A cysteine followed directly by a proline marked the point where a loop ran into a helix in the target, a UPF0033 domain-containing protein from Desulfurivibrio. The binder was a nanobody, numbered sequentially along its chain and not by an antibody scheme. All structures and changes in binding described here were computed; none was measured.

Target sequence: MSAAATPETIELDILGQVCPACLLVVLKEINQRRQEISDGQTRLLIRTDHRNATVTVTESARKMGYRVEVEKVDTYYQIVVDRH

Starting nanobody: QVQLQESGGGLVQAGGSLRLSCAASGSISSNNVMGWYRQAPGKEREFVAAITDDGMINYADSVKGRFTISRDNAKNTVYLQMNSLKPEDTAVYYCAVNEIGRRVYLYWGQGTQVTVSS

Computed backbone of the complex, before any changes:
């Protein structure tokens, strides 16, 4: 077992879905994988077309101690959550 | 396929109460979020409340303290208790379910009319 070069990426595609119920999905997945993300085994990649989701998720995940990066890719946003 | 059936809408006087129900039929993953949205004439659909299968809850600010969401996992049914209703709560209320797997799927009910008279 190794926290070597590449953590496993878990993708959540919520494009076209209605928020903020979609935000609850994201937060639930982060909480369920807390240990895996904190250990560097897993990173979470979320795709959303809602700008508000990028703000809310980033604030919550950073308060929980995670590294969060947001990038606009074409017509949607990618949010990456991994260990700090 | 998941089908959603809302019930409990109707006409009520301001200050009154209604209880909405939404039953999900068909095969549905136990990992899901059930919720309620509403749409008044000429307005965009807006979030009301949502609850996860393991009991995490979120409410819109406009309904906090007046509405209560709950669910019965054995029946795959979500409820919305609406108290202290106001005319501005008048809308078509839609049940929605996010089914969580490797992909997230979104299902909508047909909607039920809630009308609050002054």
């Amino acid at each position: 077992m190794s926290a070597a070069a590449t953590p496993e990426t878990i993708e959540l595609d919520i494009l076209g879905q209605v928020c903020p119920a979609c935000l609850l999905v994201v937060l639930k997945e982060i909480n369920q994988r807390r240990q895996e993300i904190s250990d560097g085994q897993t990173r979470l990649l979320i795709r959303t077309d809602h700008r508000n989701a990028t703000v809310t998720v980033t604030e919550s995940a950073r308060k929980m101690g995670y590294r969060v990066e947001v990038e606009k890719v074409d017509t949607y946003y990618q949010i990456v959550v991994d260990r700090h | 396929q998941v089908q959603l059936q809302e019930s409990g809408g109707g006409l009520v006087q301001a200050g009154g109460s209604l209880r909405l129900s939404c039953a999900a039929s068909g095969s549905i993953s136990s990992n899901n979020v059930m919720g309620w949205y509403r749409q008044a004439p000429g307005k965009e659909r807006e979030f009301v409340a949502a609850i996860t299968d393991d009991g995490m809850i979120n409410y819109a600010d406009s309904v906090k303290g007046r509405f209560t969401i709950s669910r019965d996992n054995a029946k795959n049914t979500v409820y919305l208790q609406m108290n202290s209703l106001k005319p501005e709560d008048t809308a078509v209320y839609y049940c929605a379910v996010n089914e969580i797997g490797r992909r997230v799927y979104l299902y909508w009910g047909q909607g039920t009319q809630v009308t609050v008279s002054s």

Each design was built on, and compared with, the best so far, called the baseline. The starting nanobody could not be placed reliably on the target, so its contacts were unknown.

The first design changed the nanobody's asparagine 31 to glutamine in CDR1, with threonine 52 to lysine and aspartate 54 to asparagine in CDR2. It scored below the baseline. Its placement remained uncertain, leaving no structural explanation.

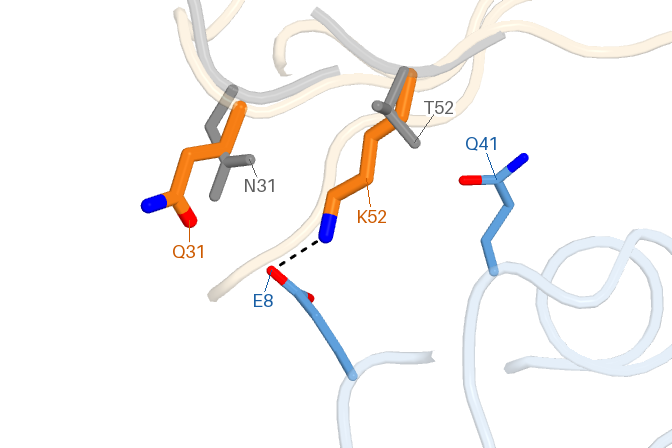
Threonine 52 to lysine and asparagine 31 to glutamine near target Glu8 and Gln41, with the old binder overlaid on the new pose, old side chains gray, new ones orange and target residues blue. Each close-up shows one of several predicted models, with close polar atoms joined by dashes; the text follows the consensus of the predictions, so the two can differ.

Threonine 52 to serine, which removed only a methyl group, was tried alone. It scored level with the baseline, still without a dependable binding mode, and was not kept.

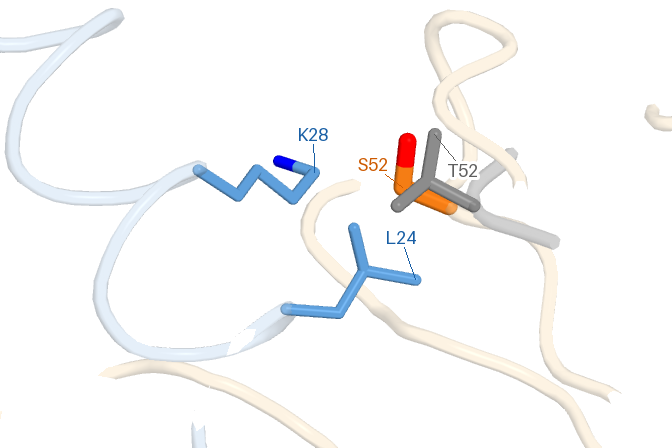
Threonine 52 to serine, with target Leu24 and Lys28.

The same substitution was combined with valine 33 to methionine in CDR1 and aspartate 54 to lysine. The result was a predicted loss, which the unresolved interface could not explain.

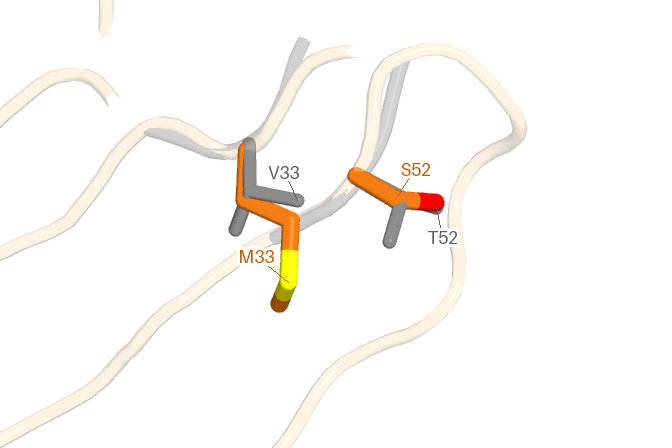
Valine 33 to methionine and threonine 52 to serine, with the old binder overlaid on the new pose.

In CDR3, valine 104 to tryptophan put a large ring system in place of a small branched group. This design was predicted to bind more weakly, and its position on the target was again unclear.

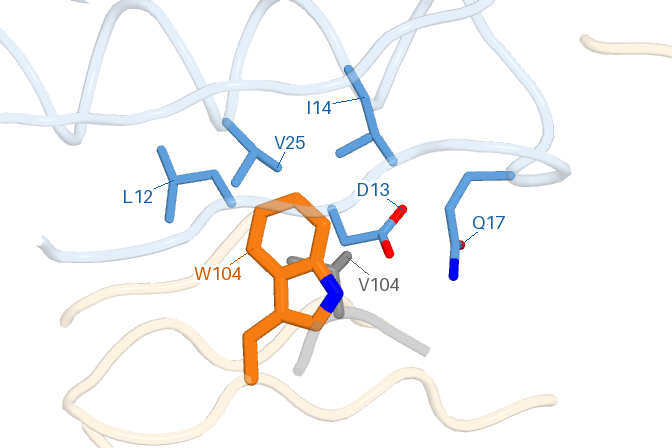
Valine 104 to tryptophan, with target Asp13, Ile14, Gln17 and Val25.

Threonine 52 to serine returned alongside two CDR3 substitutions, asparagine 98 to tryptophan and leucine 106 to serine. The combination scored above the starting nanobody and became the baseline. An interface could now be described: Ser52 rested against the target's Lys28, Trp98 lay on its Ala21 and Val25, and both Trp98 and Ser106 hydrogen-bonded to its Gln17. Tryptophan plausibly suited this spot because it could cover a nonpolar helix face while donating a hydrogen bond. Ser52 alone had made no difference, which pointed toward the CDR3 pair without separating them.

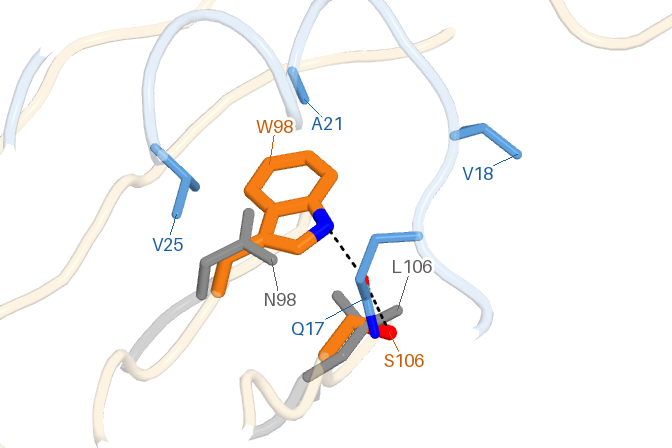
Asparagine 98 to tryptophan and leucine 106 to serine, with target Gln17, Val18, Ala21 and Val25.

Asparagine 32 to threonine altered a CDR1 residue that only grazed the target's Lys28. It was predicted to be tolerated, and the baseline stood. Threonine was just as peripheral, so probably little depended on either side chain.

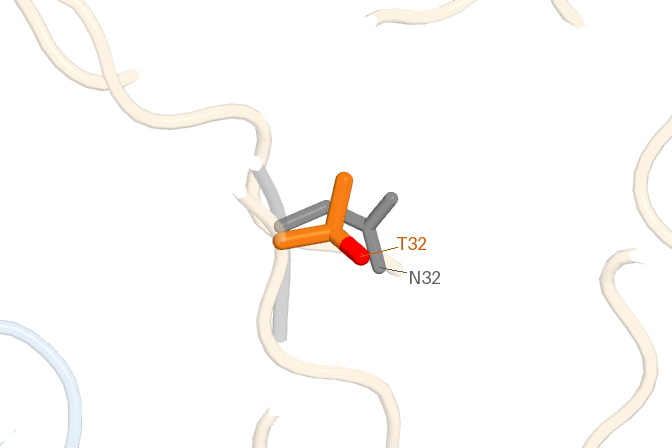
Asparagine 32 to threonine in CDR1.

Tyrosine 105 to lysine replaced a CDR3 residue in marginal contact with the target's Gln17. It brought a large predicted gain and was carried forward. Lysine itself made no closer contact, but the framework did: Tyr37 hydrogen-bonded to the backbone of the target's Cys19, Phe47 met its Ala21, and Trp108 met its Val18. The nanobody's Arg102 also no longer lay close to the like charge of the target's Arg47. The benefit therefore seemed indirect, perhaps a better seating of the whole nanobody.

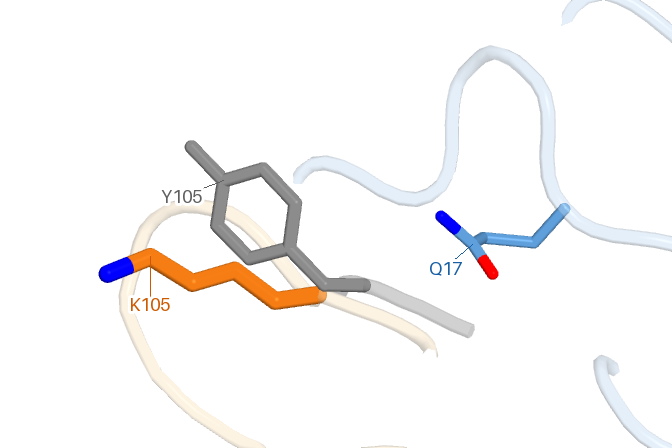
Tyrosine 105 to lysine, with target Gln17.

Lysine 105 to arginine kept the positive charge at that position, on the fringe of the target's Gln17. The design scored about the same, and lysine stayed. Arginine also only brushed Gln17, suggesting that either long, basic side chain would serve.

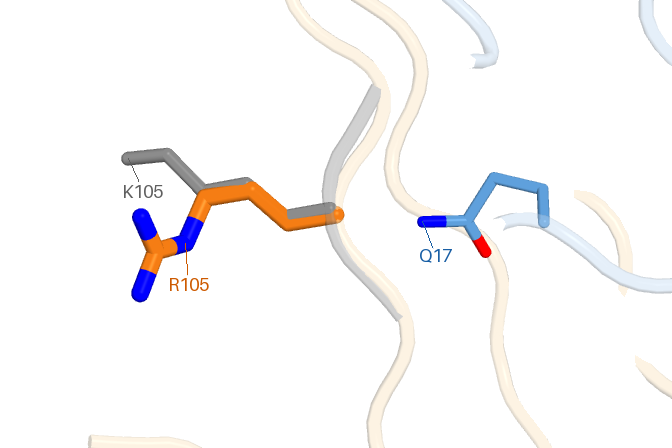
Lysine 105 to arginine, with target Gln17.

Serine 106 to lysine removed a hydrogen-bond partner of the target's Gln17. It was predicted to be damaging. Lysine leaned on Gln17 without the bond, and the nanobody's Tyr37 lost its contacts with the target's Val18, Cys19 and Ala21. The longer side chain may have pushed the framework away from the loop.

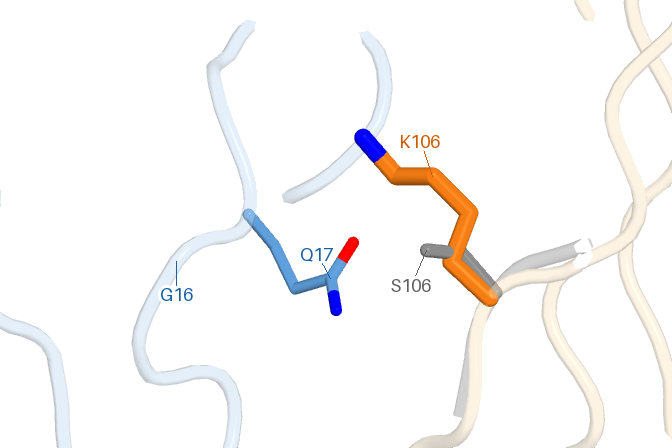
Serine 106 to lysine, with target Gly16 and Gln17.

The next design combined asparagine 31 to aspartate, alanine 50 to histidine and serine 106 to tyrosine. The nanobody's Asn31 had hydrogen-bonded to the target's Lys28 and Glu29, Ala50 had skimmed its Leu24, and Ser106 had bonded to its Gln17. The design scored far below the baseline and could no longer be placed with confidence. Repulsion between aspartate and Glu29, or crowding by either ring, could have contributed.

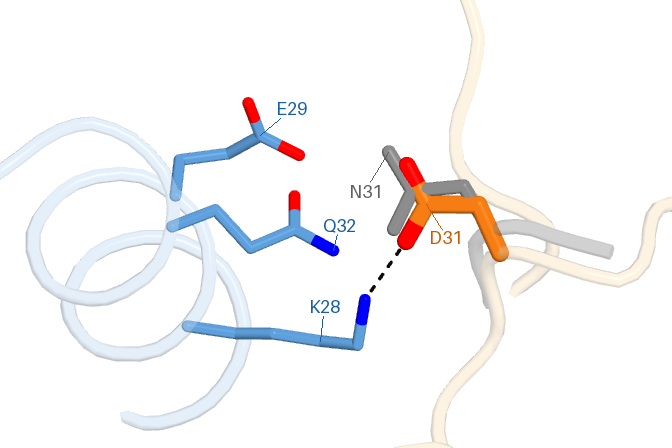
Asparagine 31 to aspartate, with target Lys28, Glu29 and Gln32.

Serine 52 to valine enlarged a CDR2 residue lying against the target's Lys28. The nanobody was predicted to bind more weakly. Valine reached the target's Leu24 as well, as did the nanobody's Asn58, but Tyr37 and Phe47 came off the target's Ala21, and Trp98 off its Val25. A local gain in packing had apparently shifted the binder at the expense of contacts elsewhere.

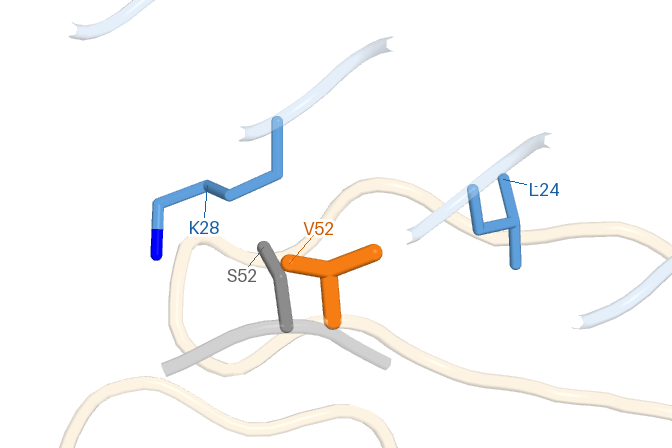
Serine 52 to valine, with target Leu24 and Lys28.

Aspartate 53 to glycine, asparagine 58 to aspartate and glycine 101 to serine were made together. Asp53 had formed a salt bridge with the target's Lys28, while Asn58 had lightly touched its Leu24, and Gly101 its Glu11 and Leu12. A predicted loss followed. The salt bridge was gone and the other two positions remained marginal, making glycine 53 the likeliest cause, though it was not tested alone.

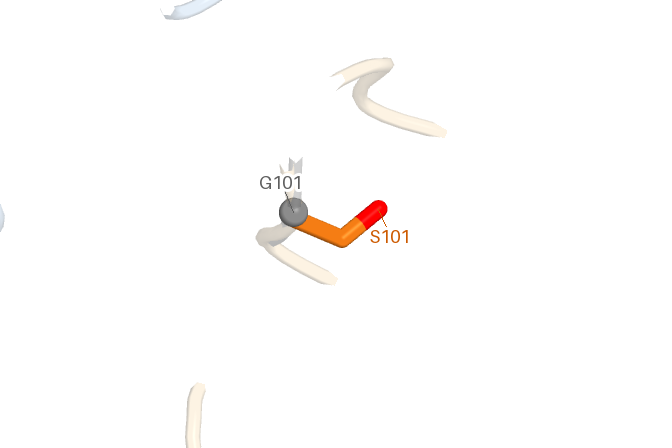
Glycine 101 to serine in CDR3.

Another design joined aspartate 53 to tyrosine, aspartate 54 to serine and lysine 105 to leucine. Both aspartates had contacted the target's Lys28, and Lys105 had been at the edge of its Gln17. The predicted loss was large, and no reliable binding mode survived. Removing both acids beside Lys28 may have mattered, but the leucine's share was unknown.

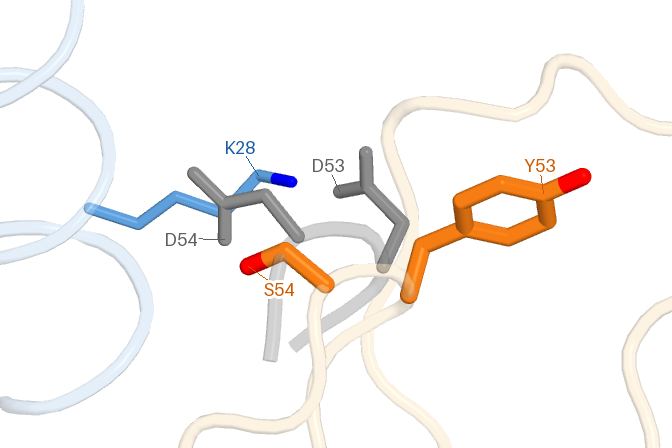
Aspartate 54 to serine and aspartate 53 to tyrosine, with target Lys28.

Aspartate 53 to glutamine changed only the salt-bridge partner of the target's Lys28. It scored below the baseline. The longer, neutral side chain made only faint contact with the lysine, and the missing polar interaction probably accounted for the loss.

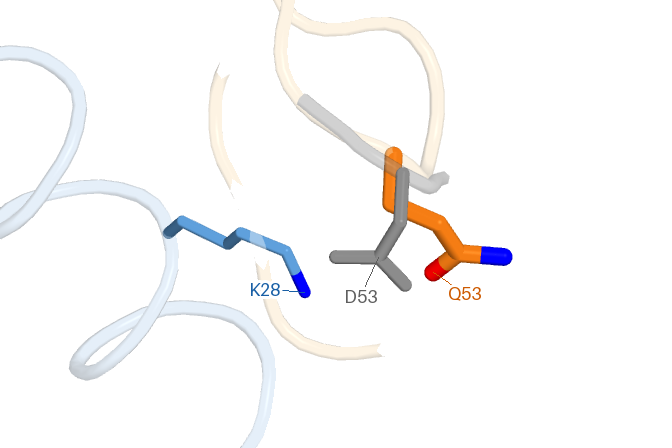
Aspartate 53 to glutamine, with target Lys28.

Aspartate 54 to threonine altered the neighbouring residue, which had pressed against the target's Lys28 without a salt bridge. It was predicted to be advantageous and entered the baseline. Threonine made only slight contact with the target's Lys28 and Gln32, so the contacts did not explain the gain.

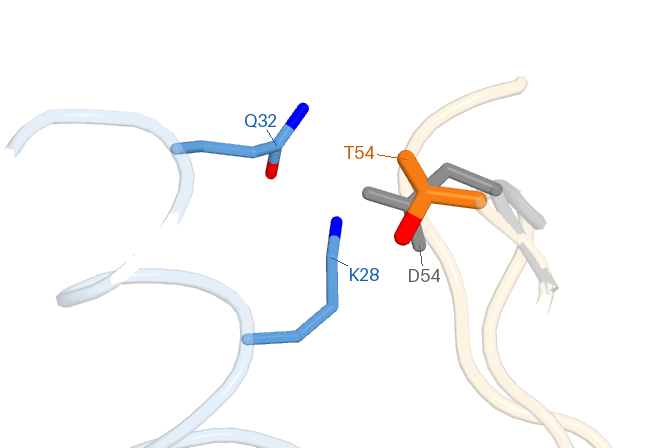
Aspartate 54 to threonine, with target Lys28 and Gln32.

Isoleucine 51 to alanine and threonine 54 to isoleucine were then combined with valine 104 to methionine. Ile51 had been just within reach of the target's Leu24, and Thr54 of its Lys28 and Gln32. Val104 had packed against the target's Asp13, Ile14 and Gln17, its backbone hydrogen-bonding to Asp13 and Gln17. The design was predicted to bind much more weakly.

Methionine kept those bonds and reached the target's Cys22 and Val25, while Ile54 settled on its Lys28. The nanobody also gained a salt bridge from Arg103 to the target's Asp13 and a hydrogen bond from Tyr37 to the backbone of its Val18. However, the nanobody's Asn31 lost its bond to the target's Glu29, and Met56 left the target's Leu27. These mixed changes hardly explained so large a loss; shrinking Ile51, which usually supports CDR2 from within, was one possible cause.

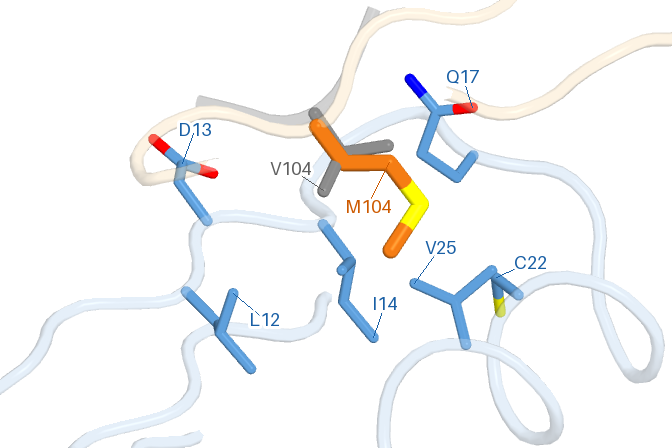
Valine 104 to methionine, with target Asp13, Ile14, Gln17, Cys22 and Val25.

Aspartate 53 to asparagine removed the charge that paired with the target's Lys28 but preserved the side chain's shape. There was no appreciable predicted change, and aspartate was retained. Asparagine hydrogen-bonded to the lysine, as glutamine had not, suggesting that a polar group at the proper distance mattered more than charge.

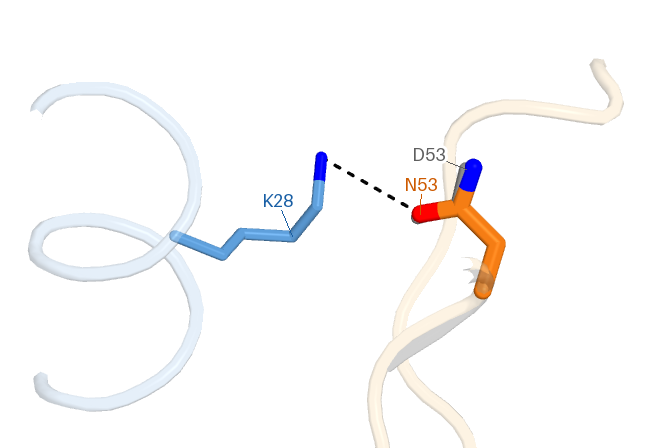
Aspartate 53 to asparagine, with target Lys28.

Asparagine 58 to leucine was tried with tryptophan 98 to glutamate and valine 104 to serine. Asn58 had only skirted the target's Pro20 and Leu24, whereas Trp98 had engaged its Gln17, Ala21 and Val25, and Val104 its Asp13, Ile14 and Gln17. The design scored far below the baseline, and its placement became uncertain. Putting polar groups in place of two nonpolar anchors was a plausible cause, though no substitution was isolated.

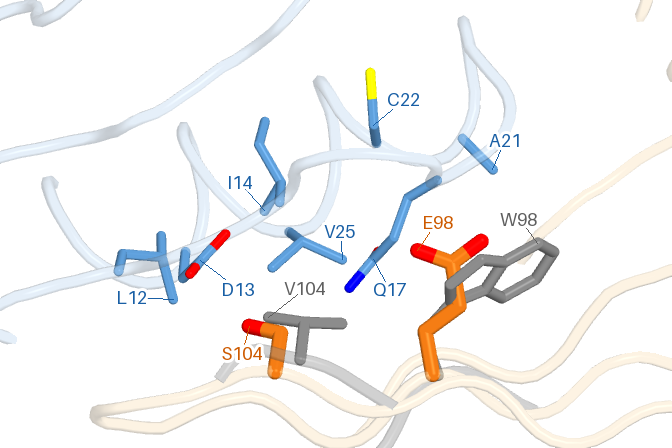
Valine 104 to serine and tryptophan 98 to glutamate, with target Asp13, Ile14, Gln17, Ala21 and Val25.

The best design overall carried threonine 52 to serine, aspartate 54 to threonine, asparagine 98 to tryptophan, tyrosine 105 to lysine and leucine 106 to serine. It scored far above the starting nanobody, and its interface was predicted with confidence.

Best design: QVQLQESGGGLVQAGGSLRLSCAASGSISSNNVMGWYRQAPGKEREFVAAISDTGMINYADSVKGRFTISRDNAKNTVYLQMNSLKPEDTAVYYCAVWEIGRRVKSYWGQGTQVTVSS

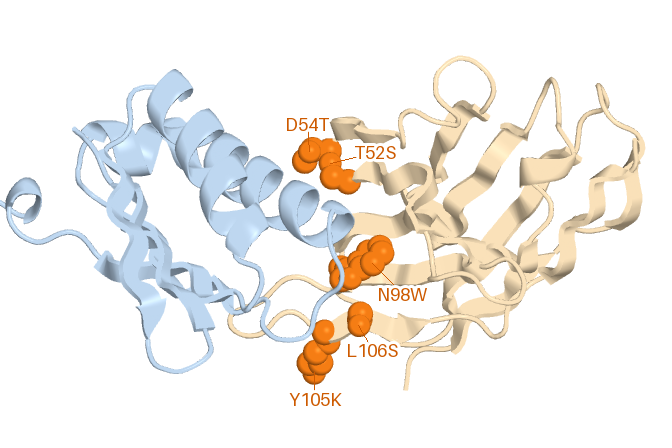
The final complex, with the target pale blue, the nanobody pale orange and side chains that differ from the start as orange spheres.

The predictions favored a binder that covered the target's helix with nonpolar side chains and met the adjoining loop and strand with hydrogen bonds. Trp98 covered the target's Ala21 and Val25, supported along the helix by Val33, Met56 and Ile100, while framework Tyr37, Phe47 and Trp108 gathered around the target's Val18 to Ala21. The target's Gln17 was bonded by Trp98, the small Ser106 and the backbone of Val104. The nanobody's Arg102 and Val104 paired backbone to backbone with the target's Asp13, and Arg102 formed a salt bridge with its Glu11. The target's Lys28 was best served by aspartate or asparagine at binder position 53, with Ser52 and the nanobody's Asn31 alongside.

At the binder's edges, the predictions preferred threonine to aspartate at 54 and a basic residue to tyrosine at 105. They argued against valine at 52, glutamine at 53 and bulk at 106, and no design that replaced Trp98 or Val104 matched its baseline. Added contacts were no guarantee of a predicted gain when others were lost across the interface.